# Side-chain replacements in a minibinder against a V4R-domain hydrocarbon binding protein

Target, a V4R-domain hydrocarbon binding protein from Methanosarcinales: MSDTEQMQIESLKDELKDCKALNKALTILAGEVSSIMDEMAKPNEAADFFTKMGESSGKRIGEAARKQFGRIENVEEALDTFIYHTNMWYGYDIEIDRVEDDTIRINVFKCFIRDILRDRGLTTSSPLCRITCGYLEGALEALTGKDVDVKLVFGDVNGICRKTITVK

Starting binder, 74 residues: MEEIEKKMTPSQLLQYRIGKLISARMGIWEARYKRKLDGESPELTKEEIKKAIKDADKEVDELAEEMVEESKNR

This is the structural model for those sequences.
């Protein structure tokens, strides 16, 4: 490896550290404000707002993936494709546990929303958990062209969360 | 203070501000994913991070306008 290539690698490592530090700071701020929110927010209105926020973000990601890979009509295949990127690069850790007819059951081992909740002594009953459910709905709907419903079956901020994905 | 914030209840303002913080993190993730799809390194420059946050803020502003308008119809 040339000296020039080594210097380029070290510069990229410094930028990565800055990006990770900024991302960590934003997560800490969100967690501090979220503790106040659980006291004041209307749960149904907050859940709707965060679902829509997640769905909008998920749709953009799914549309980008669809442009690259084409439409993936099978929801399990679309989810497998999406999981590869989220598990490796983006801090989700999702595994398909079971597939039956129009329903996919997944285990979620790592989720940045759960990390926020755990660090603040909150639970998965928080409306913040609708963000990641909406995200999966938006991404899968964009990839498949089908209506998809994602529900949290149970969640444990210190363990795992389980969700079902249903094709409507 | 943005004009929309003046129209919010305290609950809506908390949802809006929390939404912006979380959406910024999701926006950074979106930018990294899109670079990977284009065959590029998923590492972002500082300018790309700033743009991702700005785009995420705009999305939350639009959703917040919907939230405020819907509460008027109740």
């Amino acid at each position: 490896m040339s000296d020039t290539e080594q210097m380029q690698i070290e510069s990229l490592k410094d930028e990565l550290k800055d990006c990770k530090a900024l991302n960590k700071a934003l997560t800490i701020l969100a967690g501090e404000v979220s503790s106040i929110m659980d006291e004041m927010a209307k749960p149904n209105e907050a859940a709707d707002f965060f679902t829509k926020m997640g769905e909008s973000s998920g749709k953009r990601i799914g549309e980008a993936a669809r442009k690259q890979f084409g439409r993936i009509e099978n929801v399990e295949e679309a989810l497998d494709t999406f999981i590869y990127h989220t598990n490796m690069w983006y801090g989700y850790d999702i595994e398909i546990d079971r597939v039956e007819d129009d329903t996919i059951r997944i285990n979620v081992f790592k989720c940045f929303i759960r990390d926020i909740l755990r660090d603040r002594g909150l639970t998965t009953s928080s409306p913040l958990c609708r963000i990641t459910c909406g995200y999966l709905e938006g991404a899968l709907e964009a990839l498949t062209g089908k209506d998809v419903d994602v529900k949290l079956v149970f969640g444990d901020v210190n363990g795992i969360c389980r969700k079902t994905i249903t094709v409507k | 203070m943005e004009e929309i914030e003046k129209k919010m209840t305290p609950s809506q303002l908390l949802q809006y501000r929390i939404g912006k913080l979380i959406s910024a993190r999701m926006g950074i993730w979106e930018a990294r994913y899109k670079r990977k799809l284009d065959g590029e390194s998923p590492e972002l420059t500082k300018e790309e991070i700033k743009k991702a946050i700005k785009d995420a803020d705009k999305e939350v502003d639009e959703l917040a306008e919907e939230m405020v308008e819907e509460s008027k119809n109740r």

The site was largely helical, with a nonpolar stretch around target Phe49, Met53 and Phe112 and a group of rings at His85, Trp89 and Tyr90. The binder met it mainly through helices 2 and 3. All structures and binding effects here came from computation, not experiment. Each variant was built on the reference, meaning the best design so far, and compared with it.

## Ile22→Tyr

Binder Ile22, in helix 2, nestled among target Met53, Phe112, Ile113 and Ile131. With tyrosine there, the binder was predicted to bind far less tightly. No reliable pose emerged, but the larger, hydroxyl-tipped ring probably did not fit this nonpolar pocket.

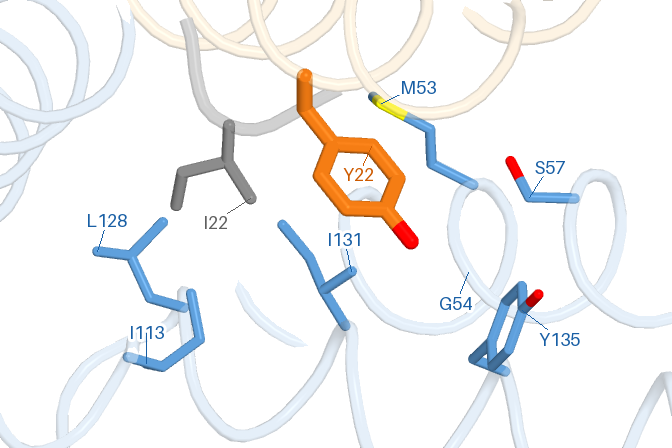
Ile22→Tyr, with the old side chain gray, the new one orange, and target residues including Met53, Ile113 and Ile131 blue. These views use one predicted model apiece and draw its polar contacts as dashes; some don't hold up in repeat predictions, and the text doesn't count them.

## Glu30→Tyr

Binder Glu30, in helix 2, lay against target Arg60 and Ile61, forming a salt bridge with the arginine. The computed effect of tyrosine was neither stronger nor weaker binding, so the reference stayed. The ring touched both residues, and its packing may have offset the lost charge pair.

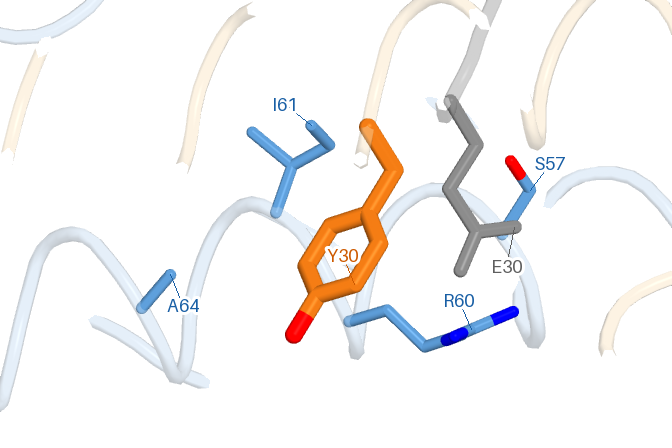
Glu30→Tyr beside target Arg60 and Ile61.

## Tyr33→Glu

Binder Tyr33, in helix 2, contacted target Ile61, His85 and Tyr90. When it became glutamate, predicted binding was far worse. The complex could not be modelled with confidence. A small, charged group was presumably a poor substitute for a ring among these neighbours.

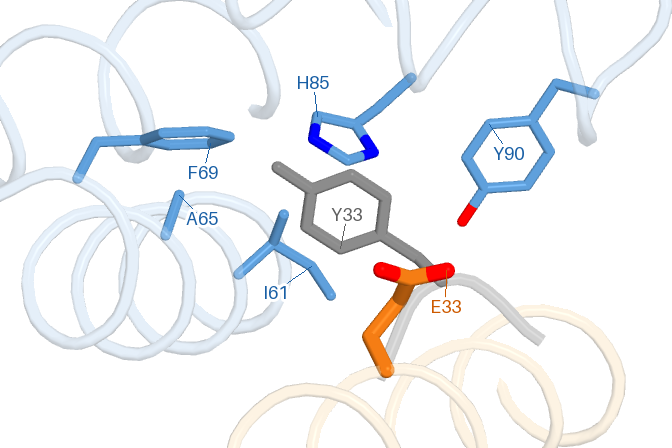
Tyr33→Glu among target Ile61, His85 and Tyr90.

## Glu30→Gln and Met67→Leu

Binder Glu30 paired with target Arg60, while Met67, in helix 3, rested on target Glu45 and Phe49. With both replacements present, the binder's modelled hold loosened greatly. There was no trustworthy pose to explain why, and neither replacement could be blamed alone, especially as tyrosine had given up the same salt bridge harmlessly.

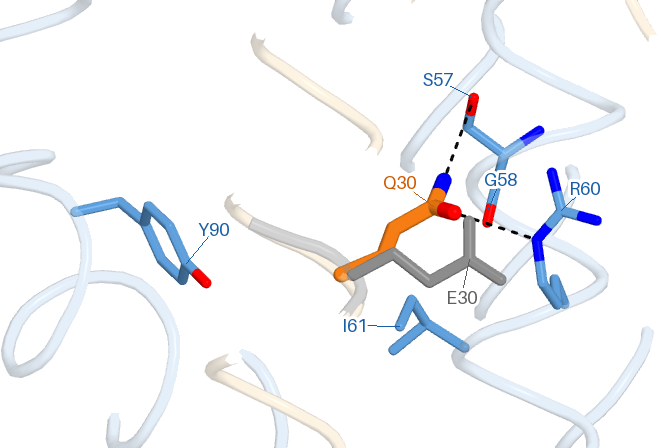
Glu30→Gln near target Arg60 and Ile61.

## Lys36→Tyr

Binder Lys36, late in helix 2, leaned on target Trp89. Swapping in tyrosine gave a stronger predicted binder, which became the reference. Tyr36 kept that contact, and binder Tyr33 now reached Trp89 too. The gain may have come from ring packing, from removing a positive charge beside the target's aromatic residues, or from both.

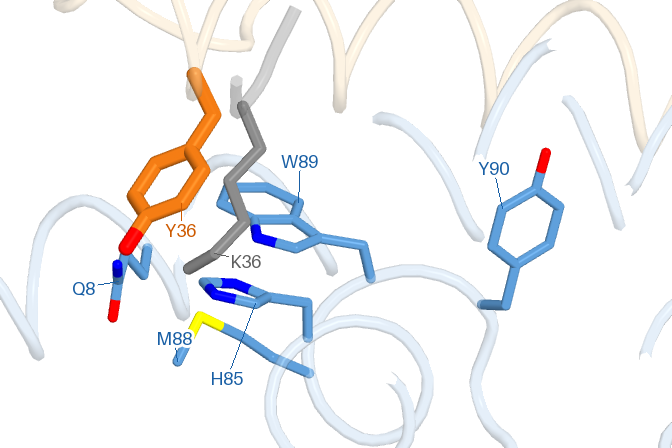
Lys36→Tyr beside target His85, Met88 and Trp89.

## Leu63→Gln

Binder Leu63, in helix 3, covered target Phe49, Lys52 and Met53. The change to glutamine hurt predicted binding. Gln63 still touched Phe49 and Met53 and made hydrogen bonds to the backbone of Lys52 and Met53. These apparently did not repay the cost of taking an amide out of water and placing it on a greasy surface.

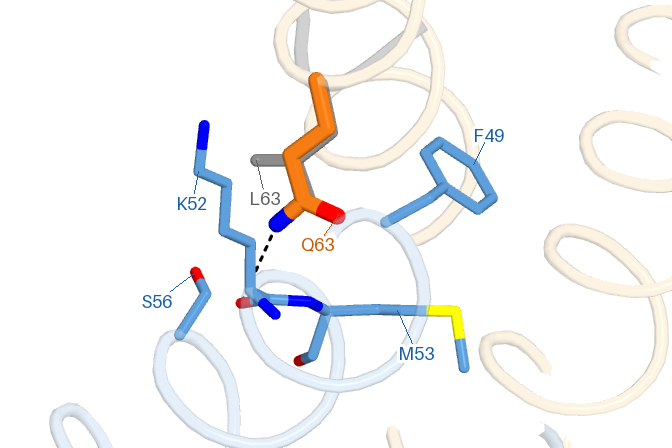
Leu63→Gln against target Phe49, Lys52 and Met53.

## Arg32→Val

Binder Arg32, in helix 2, only grazed target Trp89. With valine, the binder appeared to bind less tightly in the prediction. Val32 actually made fuller contact with Trp89, so the contacts did not explain the loss. One possibility is that valine, branched close to the backbone, suited the helix less well.

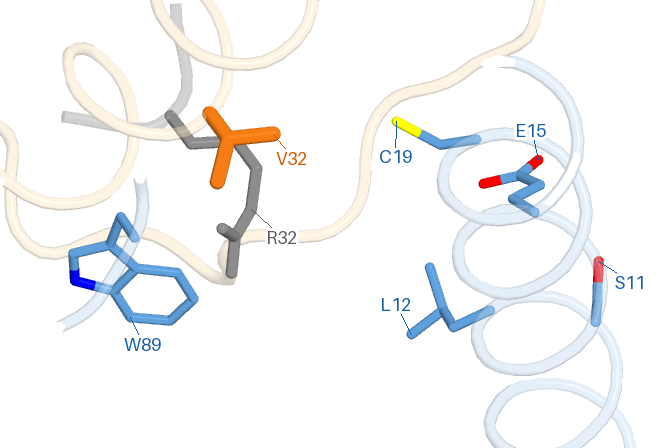
Arg32→Val near target Glu15, Cys19 and Trp89.

## Tyr36→Val

Binder Tyr36 lay against target Trp89. The expected effect of valine was weaker binding, and tyrosine stayed. Val36 still reached Trp89, so merely touching that ring was not enough. Valine's shape or its low preference for helices may have been responsible.

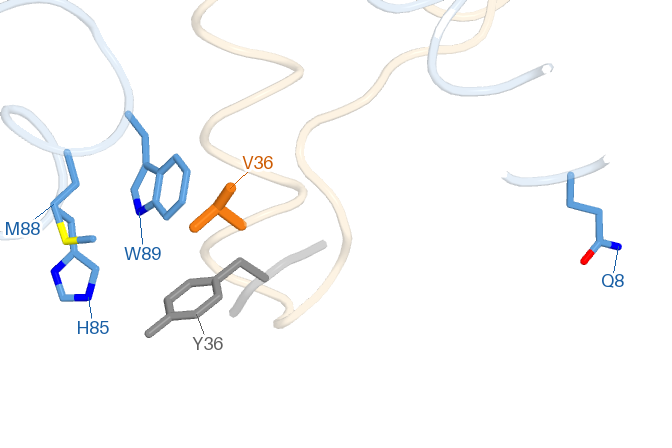
Tyr36→Val beside target His85 and Trp89.

## Gln15→Ile and Trp29→Glu

In binder helix 2, Gln15 touched target Ala46, Phe49 and Phe50, and Trp29 touched target Tyr90 and Phe112. When both were replaced, the binder was predicted to bind better, and this variant, still carrying Tyr36, became the reference.

Ile15 kept the old contacts and added target Ala41 and Glu45. Glu29 left Phe112, stayed on Tyr90 and formed a hydrogen bond to target Asn23. A nonpolar side chain beside two phenylalanines and a polar partner for the asparagine were both plausible gains, but neither was tested alone.

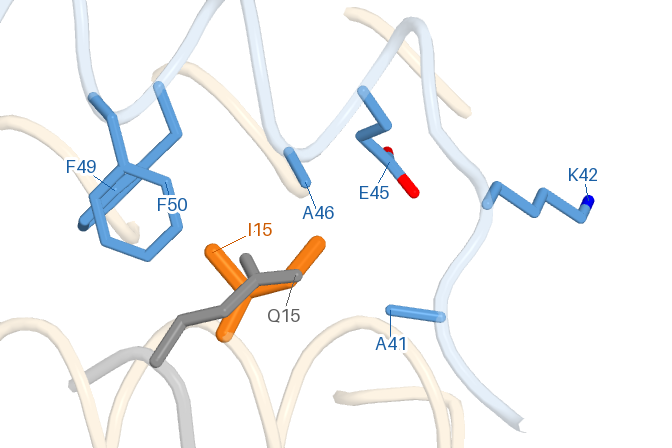
Gln15→Ile among target Ala41, Ala46, Phe49 and Phe50.

## Tyr33→Phe

Binder Tyr33 now sat among target Ile61, His85, Trp89 and Tyr90. With phenylalanine in place, the modelled grip held steady, and the reference was unchanged. Phe33 traded Tyr90 for target Thr86 and kept the rest, suggesting that the ring mattered more than its hydroxyl.

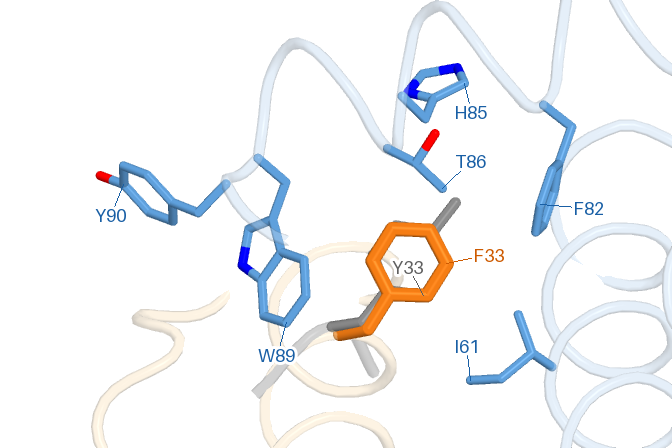
Tyr33→Phe among target Ile61, His85, Thr86 and Trp89.

## Lys34→Arg and Ala64→Gly

Binder Lys34, in helix 2, touched target Ala64 and lay near the like charge of target Arg60. The binder's own Ala64, in helix 3, just brushed target Phe49. Swapping in both replacements left predicted binding much like that of the reference, and neither was kept. Both new residues made only marginal contact, consistent with minor roles at the interface.

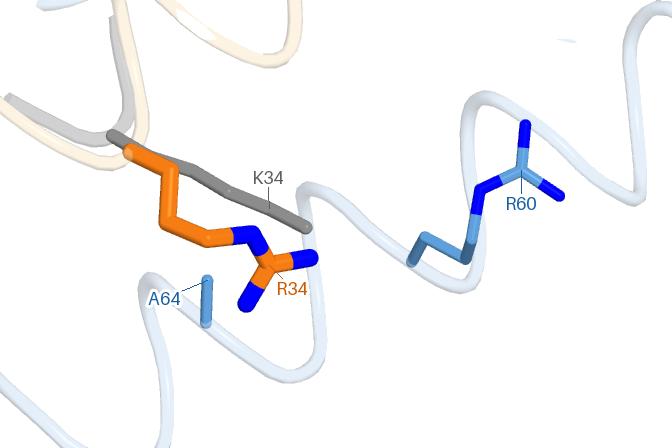
Lys34→Arg near target Arg60 and Ala64.

## Glu29→Ser

Binder Glu29 formed a hydrogen bond to target Asn23 and rested on Tyr90. The change to serine was neutral for computed binding, so glutamate remained. Ser29 preserved both contacts and added a hydrogen bond to the backbone of target Trp89. A negative charge therefore seemed unnecessary here.

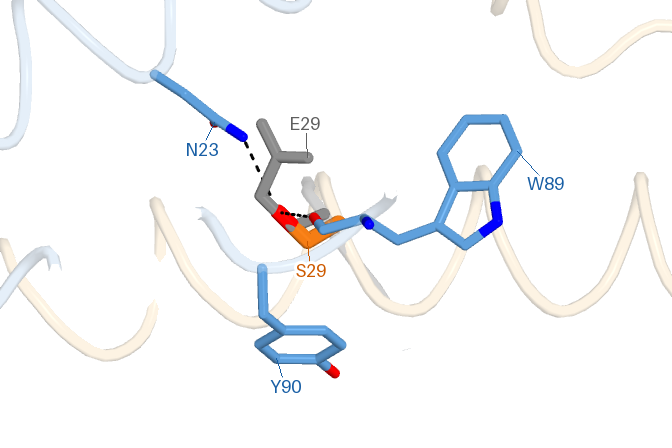
Glu29→Ser with target Asn23, Trp89 and Tyr90.

## Ile49→Val

Binder Ile49, in helix 3, touched target Cys19. With valine, the binder was predicted to bind about as tightly, and the reference stayed. Val49 maintained the contact, so isoleucine's extra carbon probably contributed little.

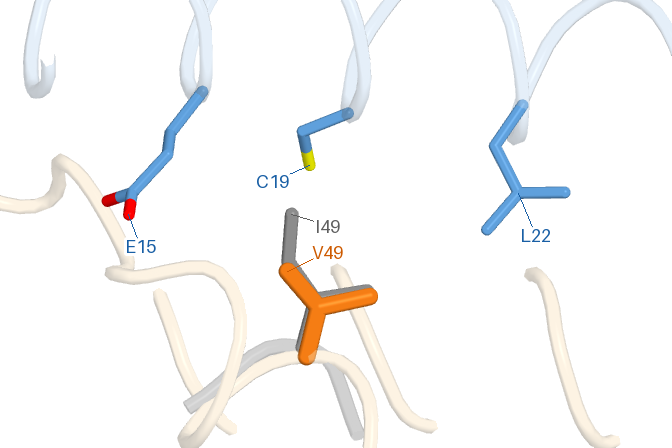
Ile49→Val near target Glu15, Cys19 and Leu22.

## Leu21→Phe and Tyr33→Phe

Binder Leu21, in helix 2, lay on target Leu29 and Ala30, while Tyr33 sat among target Ile61, His85, Trp89 and Tyr90. The modelled effect of the pair was essentially unchanged binding, and it was not carried forward. Phe21 added target Val33, and Phe33 again exchanged Tyr90 for Thr86. Since Phe33 alone had been neutral, position 21 seemed to accept extra bulk without benefiting.

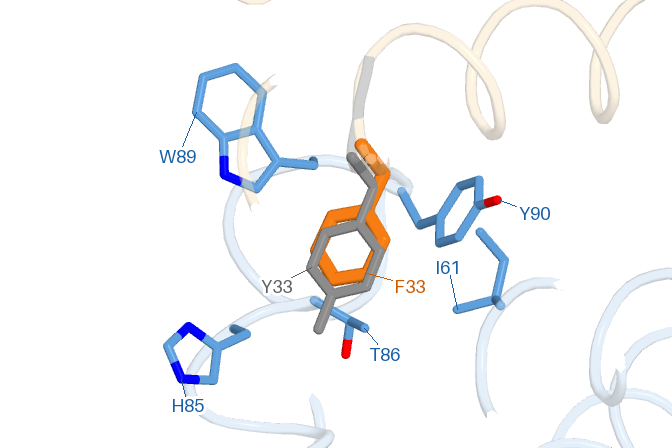
Tyr33→Phe beside target His85, Thr86, Trp89 and Tyr90.

## Tyr36→Gln

In the current reference, binder Tyr36 contacted target His85 and Trp89 and formed a hydrogen bond to the histidine. When it became glutamine, the binder was expected to bind about equally well, and tyrosine was retained. Gln36 had no persistent target contact, and binder Pro42 lost Trp89, so the contacts did not account for this tolerance. The earlier gain perhaps owed more to removing lysine than to adding a ring.

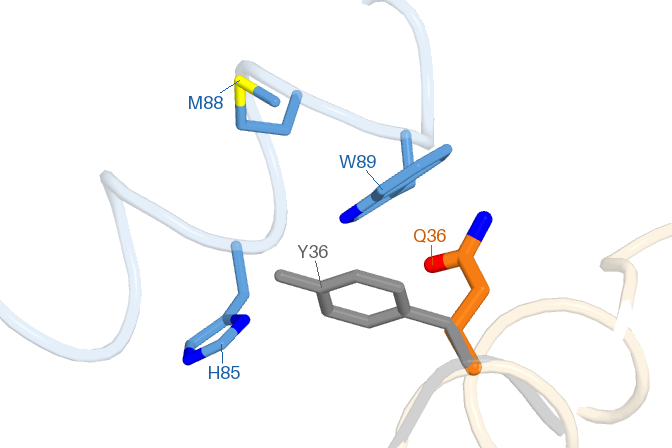
Tyr36→Gln near target His85, Met88 and Trp89.

## Ile53→Val

Binder Ile53, in helix 3, scarcely reached target Leu22. With valine present, the predicted hold stayed about the same, and the reference stood. Val53 made no lasting contact with the target, but there had probably been little to lose.

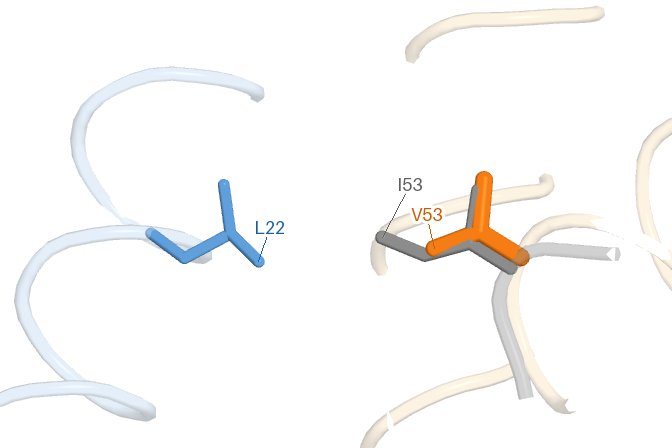
Ile53→Val near target Leu22.

## Ile15→Arg and Ile49→Ala

Binder Ile15 sat among target Ala41, Glu45, Ala46, Phe49 and Phe50, and Ile49 touched target Cys19. Swapping in arginine and alanine gave a far weaker predicted binder. Arg15 formed a salt bridge with Glu45, but binder Gln12 lost its hydrogen bond to that residue, and Ala49 hardly reached Cys19. A charge beside the phenylalanines, the lost packing at Cys19, or both could have been responsible.

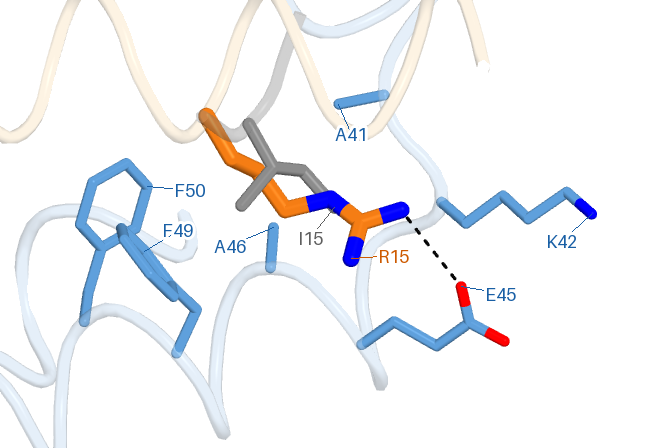
Ile15→Arg among target Glu45, Ala46, Phe49 and Phe50.

## The resulting design and what the target wants

The best design carried Gln15→Ile, Trp29→Glu and Lys36→Tyr. It was predicted to bind far better than the starting binder, with a confidently modelled interface.

Final sequence: MEEIEKKMTPSQLLIYRIGKLISARMGIEEARYKRYLDGESPELTKEEIKKAIKDADKEVDELAEEMVEESKNR

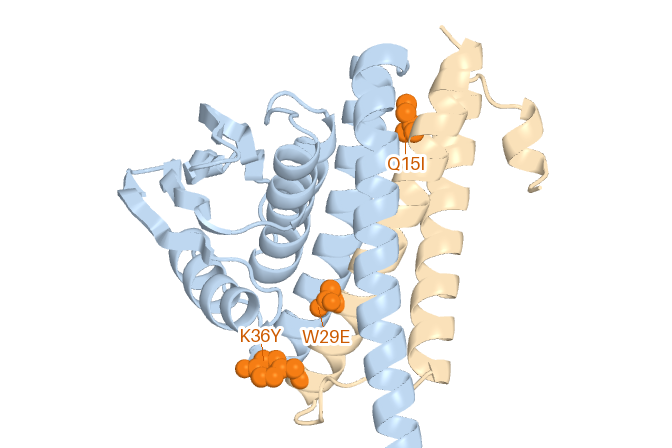
The whole final complex, with the target pale blue, the binder pale orange and the side chains that differ from the start as orange spheres.

The predictions favor a nonpolar binder face, with Ile15 beside target Phe49 and Phe50, Ile22 in the pocket around target Met53 and Ile131, and Leu63 over target Phe49 and Met53. They also favor a ring at binder position 33, either tyrosine or phenylalanine. At binder position 29, glutamate and serine both suit target Asn23, and at position 36 tyrosine or glutamine is preferable to lysine or valine. Binder positions 21, 30, 49 and 53 allow some variation.

The predictions argue against tyrosine at binder position 22, glutamate at 33, glutamine at 63 and valine at 32 or 36. They also disfavor the pairs Gln30 with Leu67 and Arg15 with Ala49. On this target's nonpolar patches, they favor keeping well-fitted hydrophobic side chains over trading them for a new hydrogen bond or salt bridge.